# Computed single and combined substitutions in a nanobody facing an HPF/RaiA family protein

A proline opens the first helix of the target, a ribosome-associated protein of the HPF/RaiA family from Planctomycetota, and it stands at one end of the surface studied here. Beside it lie a short loop and an edge strand, so a binder must satisfy both greasy side chains and exposed backbone. The binder is a nanobody. Its structures, like the outcomes reported for each candidate, are computational predictions; nothing here is a laboratory measurement.

Target sequence: MRIQVFARNVTLAPSLAEFIERRLQFALGRFSSRVNEVMVRLDDLNGPRGGVDQQCRIDASVLPSAHKTAAGKGASIHAAVCQAADRIARAVRKDLTRRRTCRVRAGRRAGM

Starting nanobody sequence: EVQLVESGGGLVQAGGSLRLSCVASGITIEDNGLAWYRQPPGNERDWVATIFSRLKAYADSVKGRFTVSRDNAKNTLYLQMNSLEPEDTATYYCWDYSHDIWGQGTLVTVSS

Residues in both chains are numbered sequentially, not by an antibody scheme. The proline is Pro14 of the target. In the starting model, the nanobody's Trp95 and Tyr97, both in CDR3, rest against it, and Thr50 in CDR2 packs there too while hydrogen-bonding to the backbone of target Leu12. Framework Trp47 covers target Ala7, Thr11 and Leu12. The rest of CDR2 runs along the target strand from Ile3 to Ala7, pairing backbone to backbone, while Phe52 and Leu55 lean on the helix. Framework Asp60 continues the pairing at Ala7, and Lys63 packs on Phe6 despite the nearby like charge of Arg41. Each candidate below is compared with the parent, the best design so far.

Candidate 1 carries a single substitution, glycine 33 to proline. Gly33 sits in CDR1, where it makes only marginal contact with target Pro14. Predicted affinity decreases sharply, and the starting design remains the parent. The model gives no reliable placement for the new residue, so its contacts cannot be read. Proline's rigid ring may disturb the loop, though this is only an inference.

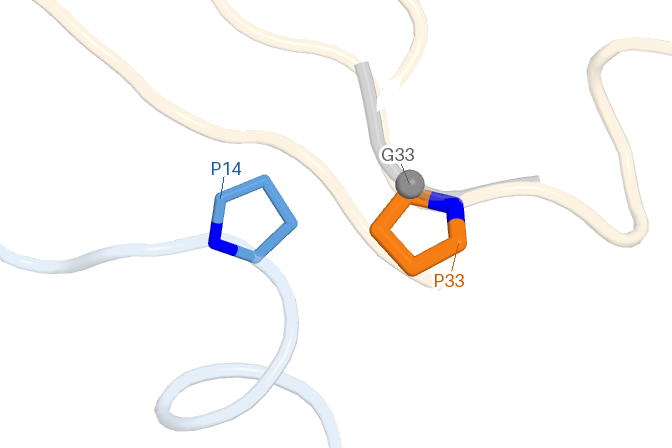
Close-up of glycine 33 to proline near target Pro14, with the old side chain in gray, the new one in orange and the target in blue. These views use one predicted model apiece and draw its polar contacts as dashes; the description keeps to bonds found in a majority of the models.

Candidate 2 changes leucine 55 to glycine. In the parent, this CDR2 leucine fills a greasy pocket formed by target Ile3, Val5, Ala17 and Ile20, and also lies against Glu21. Computed binding goes down, and the parent is kept. Gly55 retains only a faint touch on Ile3. Nearby, Phe52 shifts from Glu18 towards Ile3, and Arg54 now packs on Glu21 and Gln25. The likely cause is the loss of the hydrophobic side chain, which these new contacts do not appear to replace.

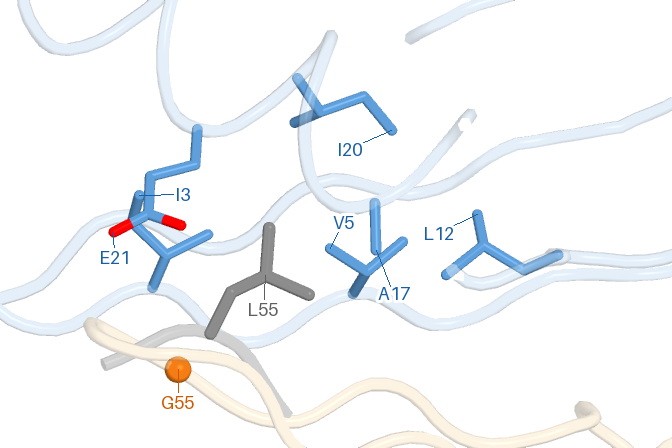
Close-up of leucine 55 to glycine, with target Ile3, Val5, Leu12, Ala17, Ile20 and Glu21.

Candidate 3 combines phenylalanine 52 to tryptophan, tyrosine 58 to asparagine and tyrosine 97 to phenylalanine. Phe52 packs on target Ala17, Glu18 and Glu21; Tyr58 pairs through its backbone with Val5 and Ala7 and covers Phe6; Tyr97 rests on Pro14 and Ser15. By the score, the candidate is far inferior to the parent, which stays in place. No trustworthy arrangement emerges at any of the three positions, so the model neither explains the result nor shows which substitution is responsible.

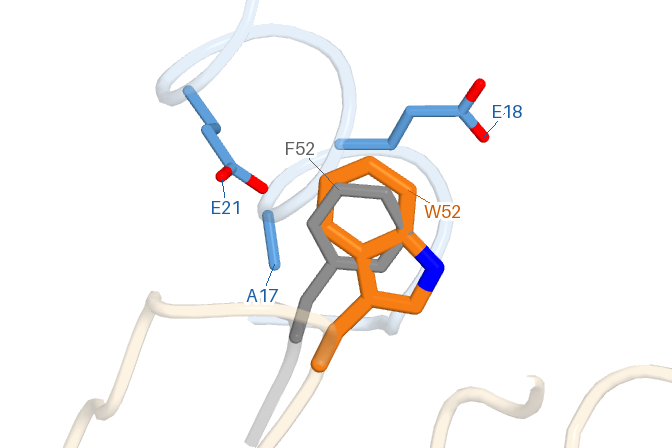
Close-up of phenylalanine 52 to tryptophan, with target Ala17, Glu18 and Glu21.

Candidate 4 tests tyrosine 58 to asparagine alone. The CDR2 tyrosine pairs by backbone with target Val5 and Ala7, and its side chain lies over Phe6. Predicted binding is reduced, and the parent does not change. Yet Asn58 keeps the backbone pairing and the packing on Phe6, and adds a hydrogen bond to Gln4, which the backbone of Lys56 also reaches. The contacts therefore do not account for the decline; the smaller, non-aromatic side chain may simply cover less surface.

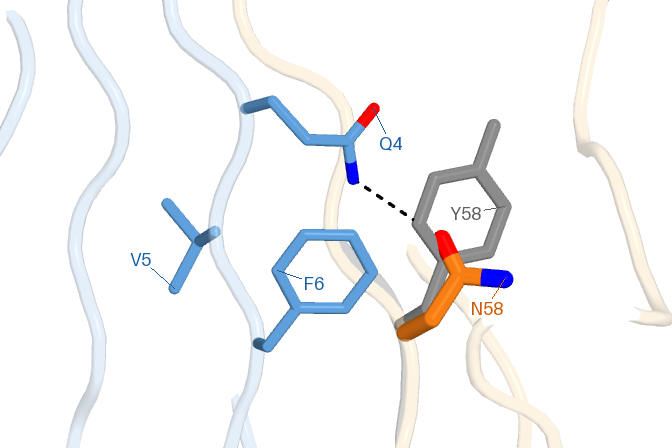
Close-up of tyrosine 58 to asparagine, with target Gln4, Val5 and Phe6.

Candidate 5 changes serine 53 to arginine. Ser53, in CDR2, comes only marginally close to target Glu21. The predicted effect is positive, and this design becomes the new parent. Arg53 forms a salt bridge with Glu21. Opposite charges at close range offer a plausible reason for the gain, where the short, neutral serine had little to contribute.

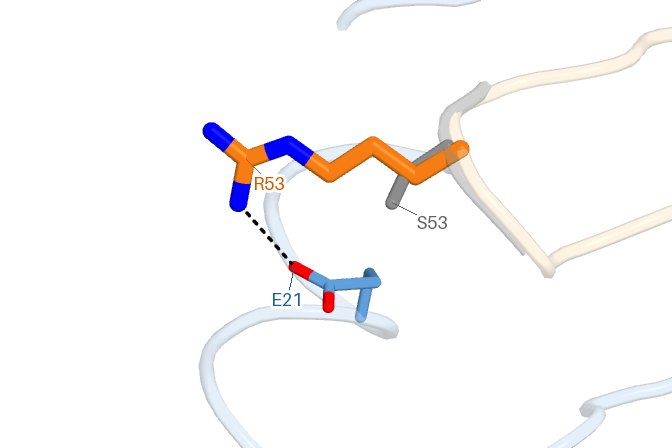
Close-up of serine 53 to arginine, with target Glu21.

Candidate 6 joins leucine 55 to threonine, lysine 56 to leucine and alanine 59 to glycine. Leu55 occupies the pocket of Ile3, Val5, Ala17, Ile20 and Glu21; Lys56 pairs through its backbone with Ile3 and Val5; Ala59 only grazes Ala7. Computed binding falls a long way, so the parent with Arg53 is retained. Thr55 packs on Ile3 alone, while positions 56 and 59 keep their former contacts. Arg54 gains a backbone hydrogen bond to Glu21 and moves away from the like charge of Arg2. Lost greasy contact at position 55 may contribute, but the three changes are not separated.

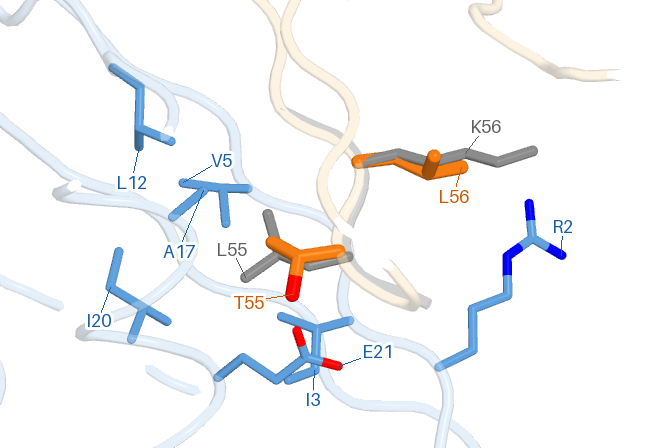
Close-up of leucine 55 to threonine and lysine 56 to leucine, with target Arg2, Ile3, Val5, Leu12, Ala17, Ile20 and Glu21.

Candidate 7 combines leucine 34 to methionine, leucine 55 to threonine and lysine 56 to threonine. Leu34, in CDR1, has slight contact with target Pro14; Leu55 fills its pocket against the strand and helix; Lys56 contributes backbone pairing with Ile3 and Val5. The candidate is inferior by the score, and the parent stands. Met34 and Thr56 reproduce the earlier contacts. Thr55 packs on Ile3 and Glu21 and hydrogen-bonds to Glu21 through both backbone and side chain, but no longer reaches Val5, Ala17 or Ile20. This polar exchange may not repay the lost hydrophobic cover, though the combination leaves the cause open.

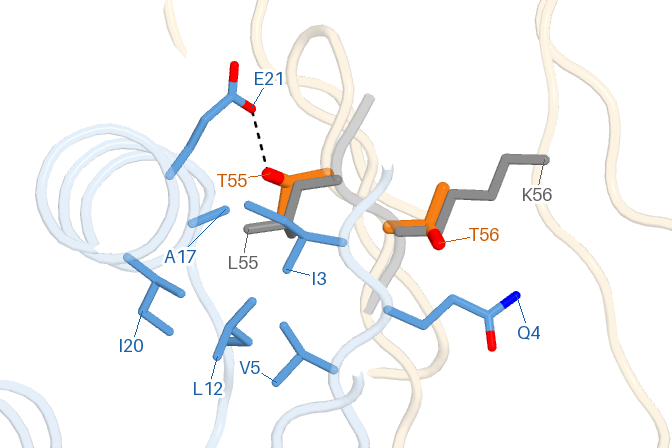
Close-up of leucine 55 to threonine and lysine 56 to threonine, with target Ile3, Gln4, Val5, Leu12, Ala17, Ile20 and Glu21.

Candidate 8 brings together arginine 54 to aspartate, leucine 55 to phenylalanine and tyrosine 58 to alanine. Arg54 pairs by backbone with target Ile3 and lies near the like-charged Arg2; Leu55 fills the greasy pocket; Tyr58 packs on Gln4 and Phe6 and pairs with Val5 and Ala7. The predicted effect is strongly negative, leaving the parent as it was. The model does not settle on a dependable interface, so neither the new contacts nor the separate contributions can be judged.

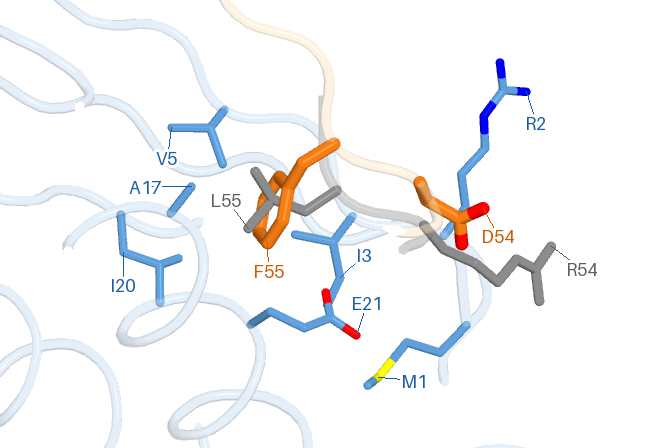
Close-up of leucine 55 to phenylalanine and arginine 54 to aspartate, with target Met1, Arg2, Ile3, Val5, Ala17, Ile20 and Glu21.

Candidate 9 carries glycine 33 to phenylalanine, alanine 35 to glycine and phenylalanine 52 to tryptophan. In CDR1, Gly33 barely meets target Pro14 and Ala35 packs on it; in CDR2, Phe52 covers Ala17, Glu18 and Glu21. Predicted affinity drops heavily, and the parent is unchanged. Phe33 packs on Pro14 and Ala17, Gly35 has no steady contact, and Trp52 keeps all three of its neighbors. Arg54 gains a side-chain hydrogen bond to the backbone of Met1. However, Trp47 and Thr50 both lose hydrogen bonds to the backbone of Leu12, and Thr50 leaves Pro14. The bulk added in CDR1 may displace these neighbors, but the substitutions are not isolated.

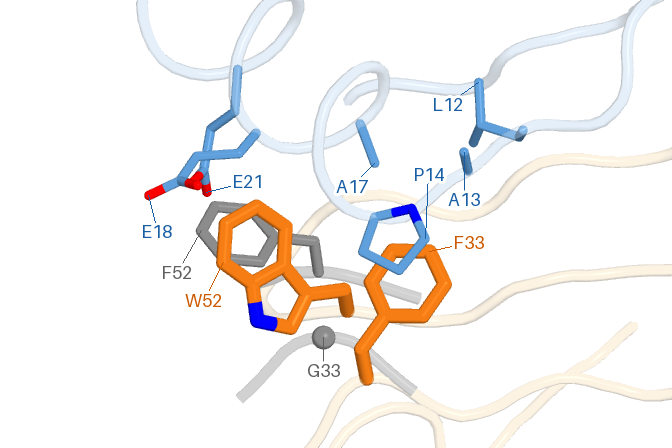
Close-up of phenylalanine 52 to tryptophan and glycine 33 to phenylalanine, with target Leu12, Ala13, Pro14, Ala17, Glu18 and Glu21.

Candidate 10 contains arginine 53 to lysine, leucine 55 to serine and tyrosine 97 to threonine. Arg53 holds the salt bridge with target Glu21, Leu55 sits in its hydrophobic pocket, and Tyr97 packs on Pro14 and Ser15. Against the parent, computed binding is much reduced, and the substitutions are not adopted. Without a reliable modelled interface, the contacts cannot show whether one change or their combination is to blame.

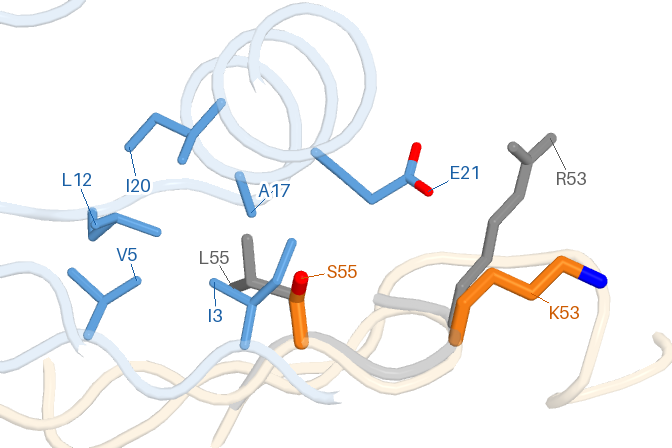
Close-up of leucine 55 to serine and arginine 53 to lysine, laid onto the earlier design's pose, with target Ile3, Val5, Leu12, Ala17, Ile20 and Glu21.

Candidate 11 pairs phenylalanine 52 to glycine with leucine 55 to phenylalanine and alanine 59 to valine. Phe52 packs on target Ala17, Glu18 and Glu21, Leu55 on the neighboring pocket, and Ala59 only lightly on Ala7. The outcome is a large predicted loss of affinity, and the parent persists. Phe55 keeps every contact of the leucine and adds Leu12, while Val59 behaves like alanine. Gly52 touches nothing steadily, Arg53 loses its salt bridge with Glu21, and Thr50 leaves Pro14. Removing the aromatic side chain at position 52 may weaken the helix side, although the other changes could contribute.

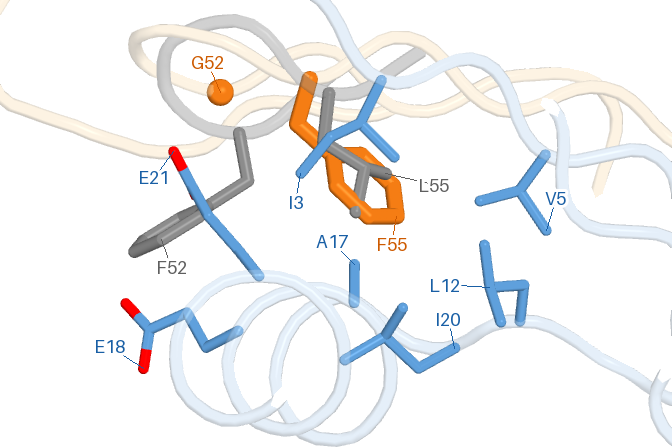
Close-up of leucine 55 to phenylalanine and phenylalanine 52 to glycine, with target Ile3, Val5, Leu12, Ala17, Glu18, Ile20 and Glu21.

Candidate 12 makes arginine 54 to lysine, leucine 55 to lysine and tyrosine 97 to valine together. Arg54 pairs by backbone with target Ile3 near Arg2, Leu55 packs into the greasy pocket, and Tyr97 lies on Pro14 and Ser15. By the score, it is far inferior, and the parent remains. The new contacts are too uncertain to interpret. A charged lysine is a poor match for a hydrophobic pocket, which is one possible factor among three.

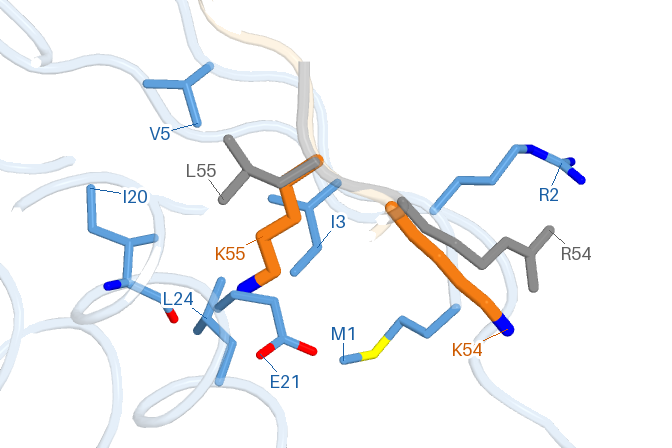
Close-up of leucine 55 to lysine and arginine 54 to lysine, laid onto the earlier design's pose, with target Met1, Arg2, Ile3, Val5, Ile20, Glu21 and Leu24.

Candidate 13 changes lysine 56 to threonine alone. Lys56 meets target Ile3 and Val5 through backbone hydrogen bonds. Predicted binding is essentially unchanged, so the parent keeps its lysine. Thr56 makes the same backbone bonds, which suggests that the side chain matters little here.

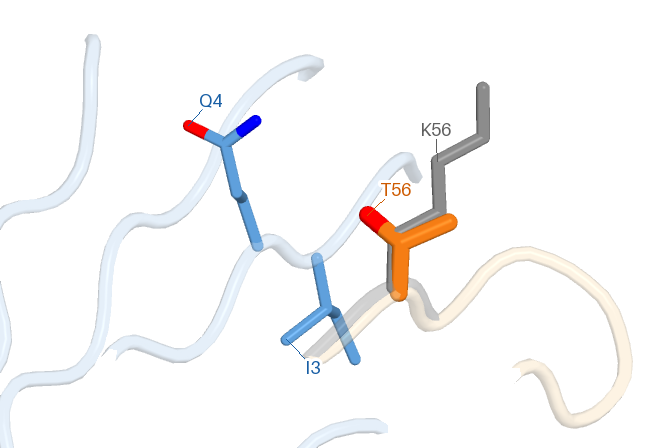
Close-up of lysine 56 to threonine, with target Ile3 and Gln4.

Candidate 14 replaces leucine 55 with valine. The leucine packs on target Ile3, Val5, Ala17, Ile20 and Glu21. Computed binding is about level with the parent, and leucine is retained. Val55 still packs on Ile3, Ala17 and Glu21 but not on Val5 or Ile20; Arg54 gains a backbone hydrogen bond to Glu21 and moves away from Arg2. Valine is smaller but still hydrophobic, which may be why the pocket tolerates it.

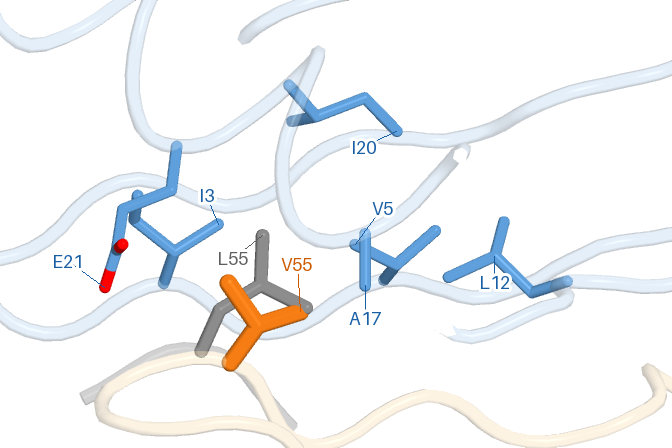
Close-up of leucine 55 to valine, with target Ile3, Val5, Leu12, Ala17, Ile20 and Glu21.

Candidate 15 combines lysine 56 to asparagine, tyrosine 58 to asparagine and tyrosine 97 to aspartate. Lys56 and Tyr58 both pair by backbone with the target strand, Tyr58 also packing on Gln4 and Phe6, while Tyr97 rests on Pro14 and Ser15. Predicted binding is improved, and all three substitutions pass into the new parent. Asn56 adds a backbone hydrogen bond to Gln4; Asn58 keeps its pairing and Phe6; Asp97 packs on Pro14 and hydrogen-bonds to the backbone of Ser15. That polar contact may help, but the gain belongs to the set, especially as asparagine 58 alone scored worse in the earlier parent.

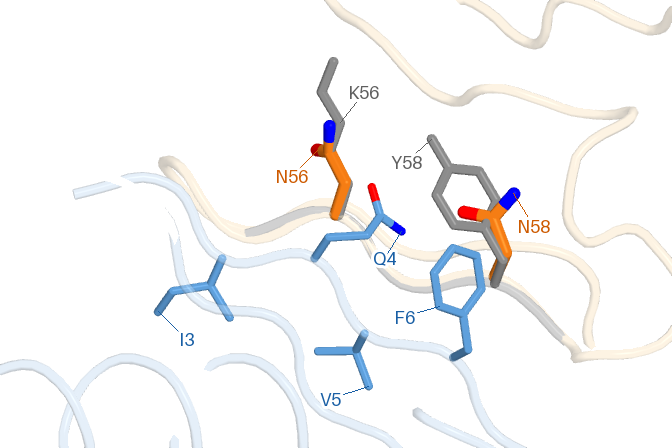
Close-up of tyrosine 58 to asparagine and lysine 56 to asparagine, with target Ile3, Gln4, Val5 and Phe6.

Candidate 16 changes aspartate 97 to glutamine. In CDR3, Asp97 packs on target Pro14 and bonds to the backbone of Ser15. Predicted affinity increases, making this the new parent. Gln97 preserves both contacts and adds a hydrogen bond to the Ser15 side chain. The extra polar contact, made without a negative charge, is a reasonable explanation.

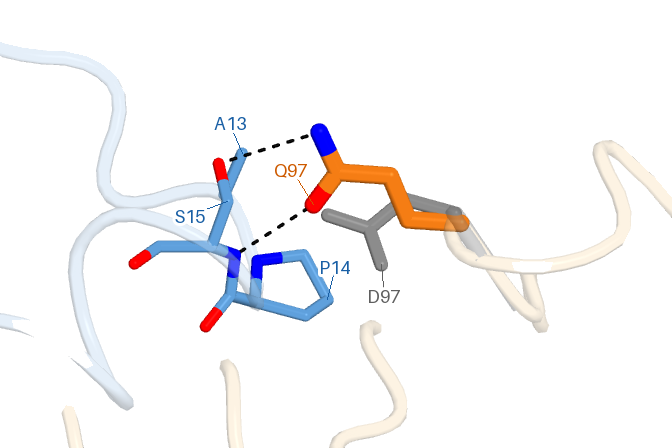
Close-up of aspartate 97 to glutamine, with target Ala13, Pro14 and Ser15.

Candidate 17 changes alanine 57 to serine. Ala57, in the middle of CDR2, packs on target Val5 and Leu12. Computed binding goes down steeply, and the parent is not replaced. Ser57 keeps that packing and hydrogen-bonds through its side chain to the backbone of Val5. Meanwhile, Asn58 loses its backbone pairing with Val5 and its packing on Phe6, and Trp47 loses Ala7. The added polar group may disturb the neighboring contacts at a cost greater than its own bond.

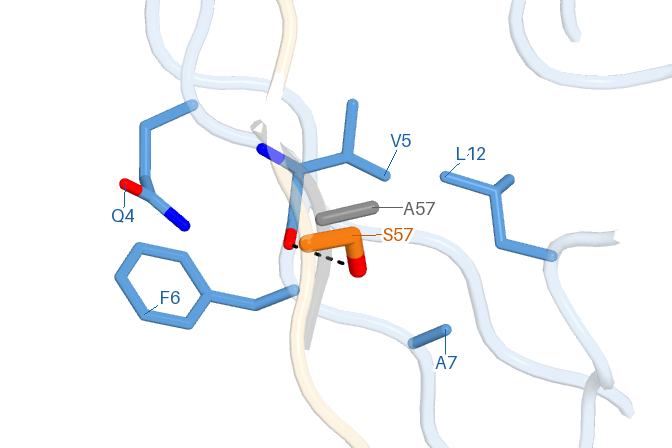
Close-up of alanine 57 to serine, with target Gln4, Val5, Phe6, Ala7 and Leu12.

The best design overall is therefore candidate 16, which differs from the start by arginine 53, asparagine 56, asparagine 58 and glutamine 97. It is predicted to bind far better than the starting nanobody, and its modelled interface is a confident one.

Final nanobody sequence: EVQLVESGGGLVQAGGSLRLSCVASGITIEDNGLAWYRQPPGNERDWVATIFRRLNANADSVKGRFTVSRDNAKNTLYLQMNSLEPEDTATYYCWDQSHDIWGQGTLVTVSS

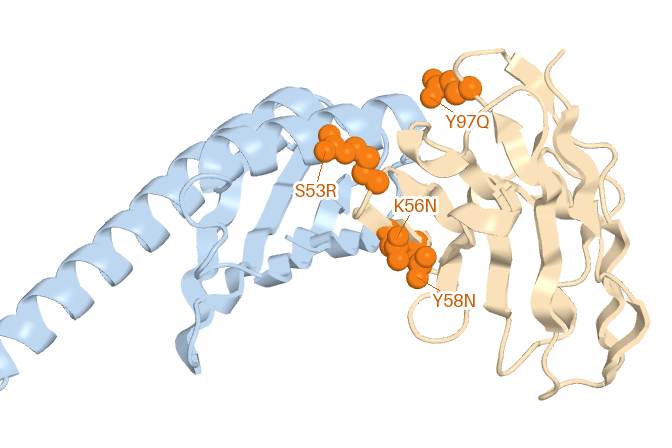
The whole final complex, with the target in pale blue, the binder in pale orange and the side chains that differ from the start as orange spheres.

What this target wants, as far as the predictions show, is a greasy CDR2 anchor flanked by well-placed polar contacts. At position 55 they favor leucine, with valine about equal; glycine alone is worse, and threonine, serine, lysine and phenylalanine appear only in losing combinations. At position 52, phenylalanine covers the helix, while tryptophan and glycine remain unproven because they were tested only in company. Arginine 53 suits Glu21, and lysine there is unresolved.

Along the target strand, backbone pairing matters more than the side chain at position 56, where threonine is neutral and asparagine belongs to a winning set. Asparagine 58 is favorable only within that set. Alanine 57 should stay small and nonpolar, since even serine is costly. In CDR3, the predictions favor an uncharged polar glutamine at position 97 beside Pro14 and Ser15, over aspartate. In CDR1, proline at position 33 is best avoided, and bulk there is doubtful. Trp47, Thr50, Asp60, Lys63 and Trp95 also contribute contacts, but no substitution tests them, so keeping them is the cautious choice.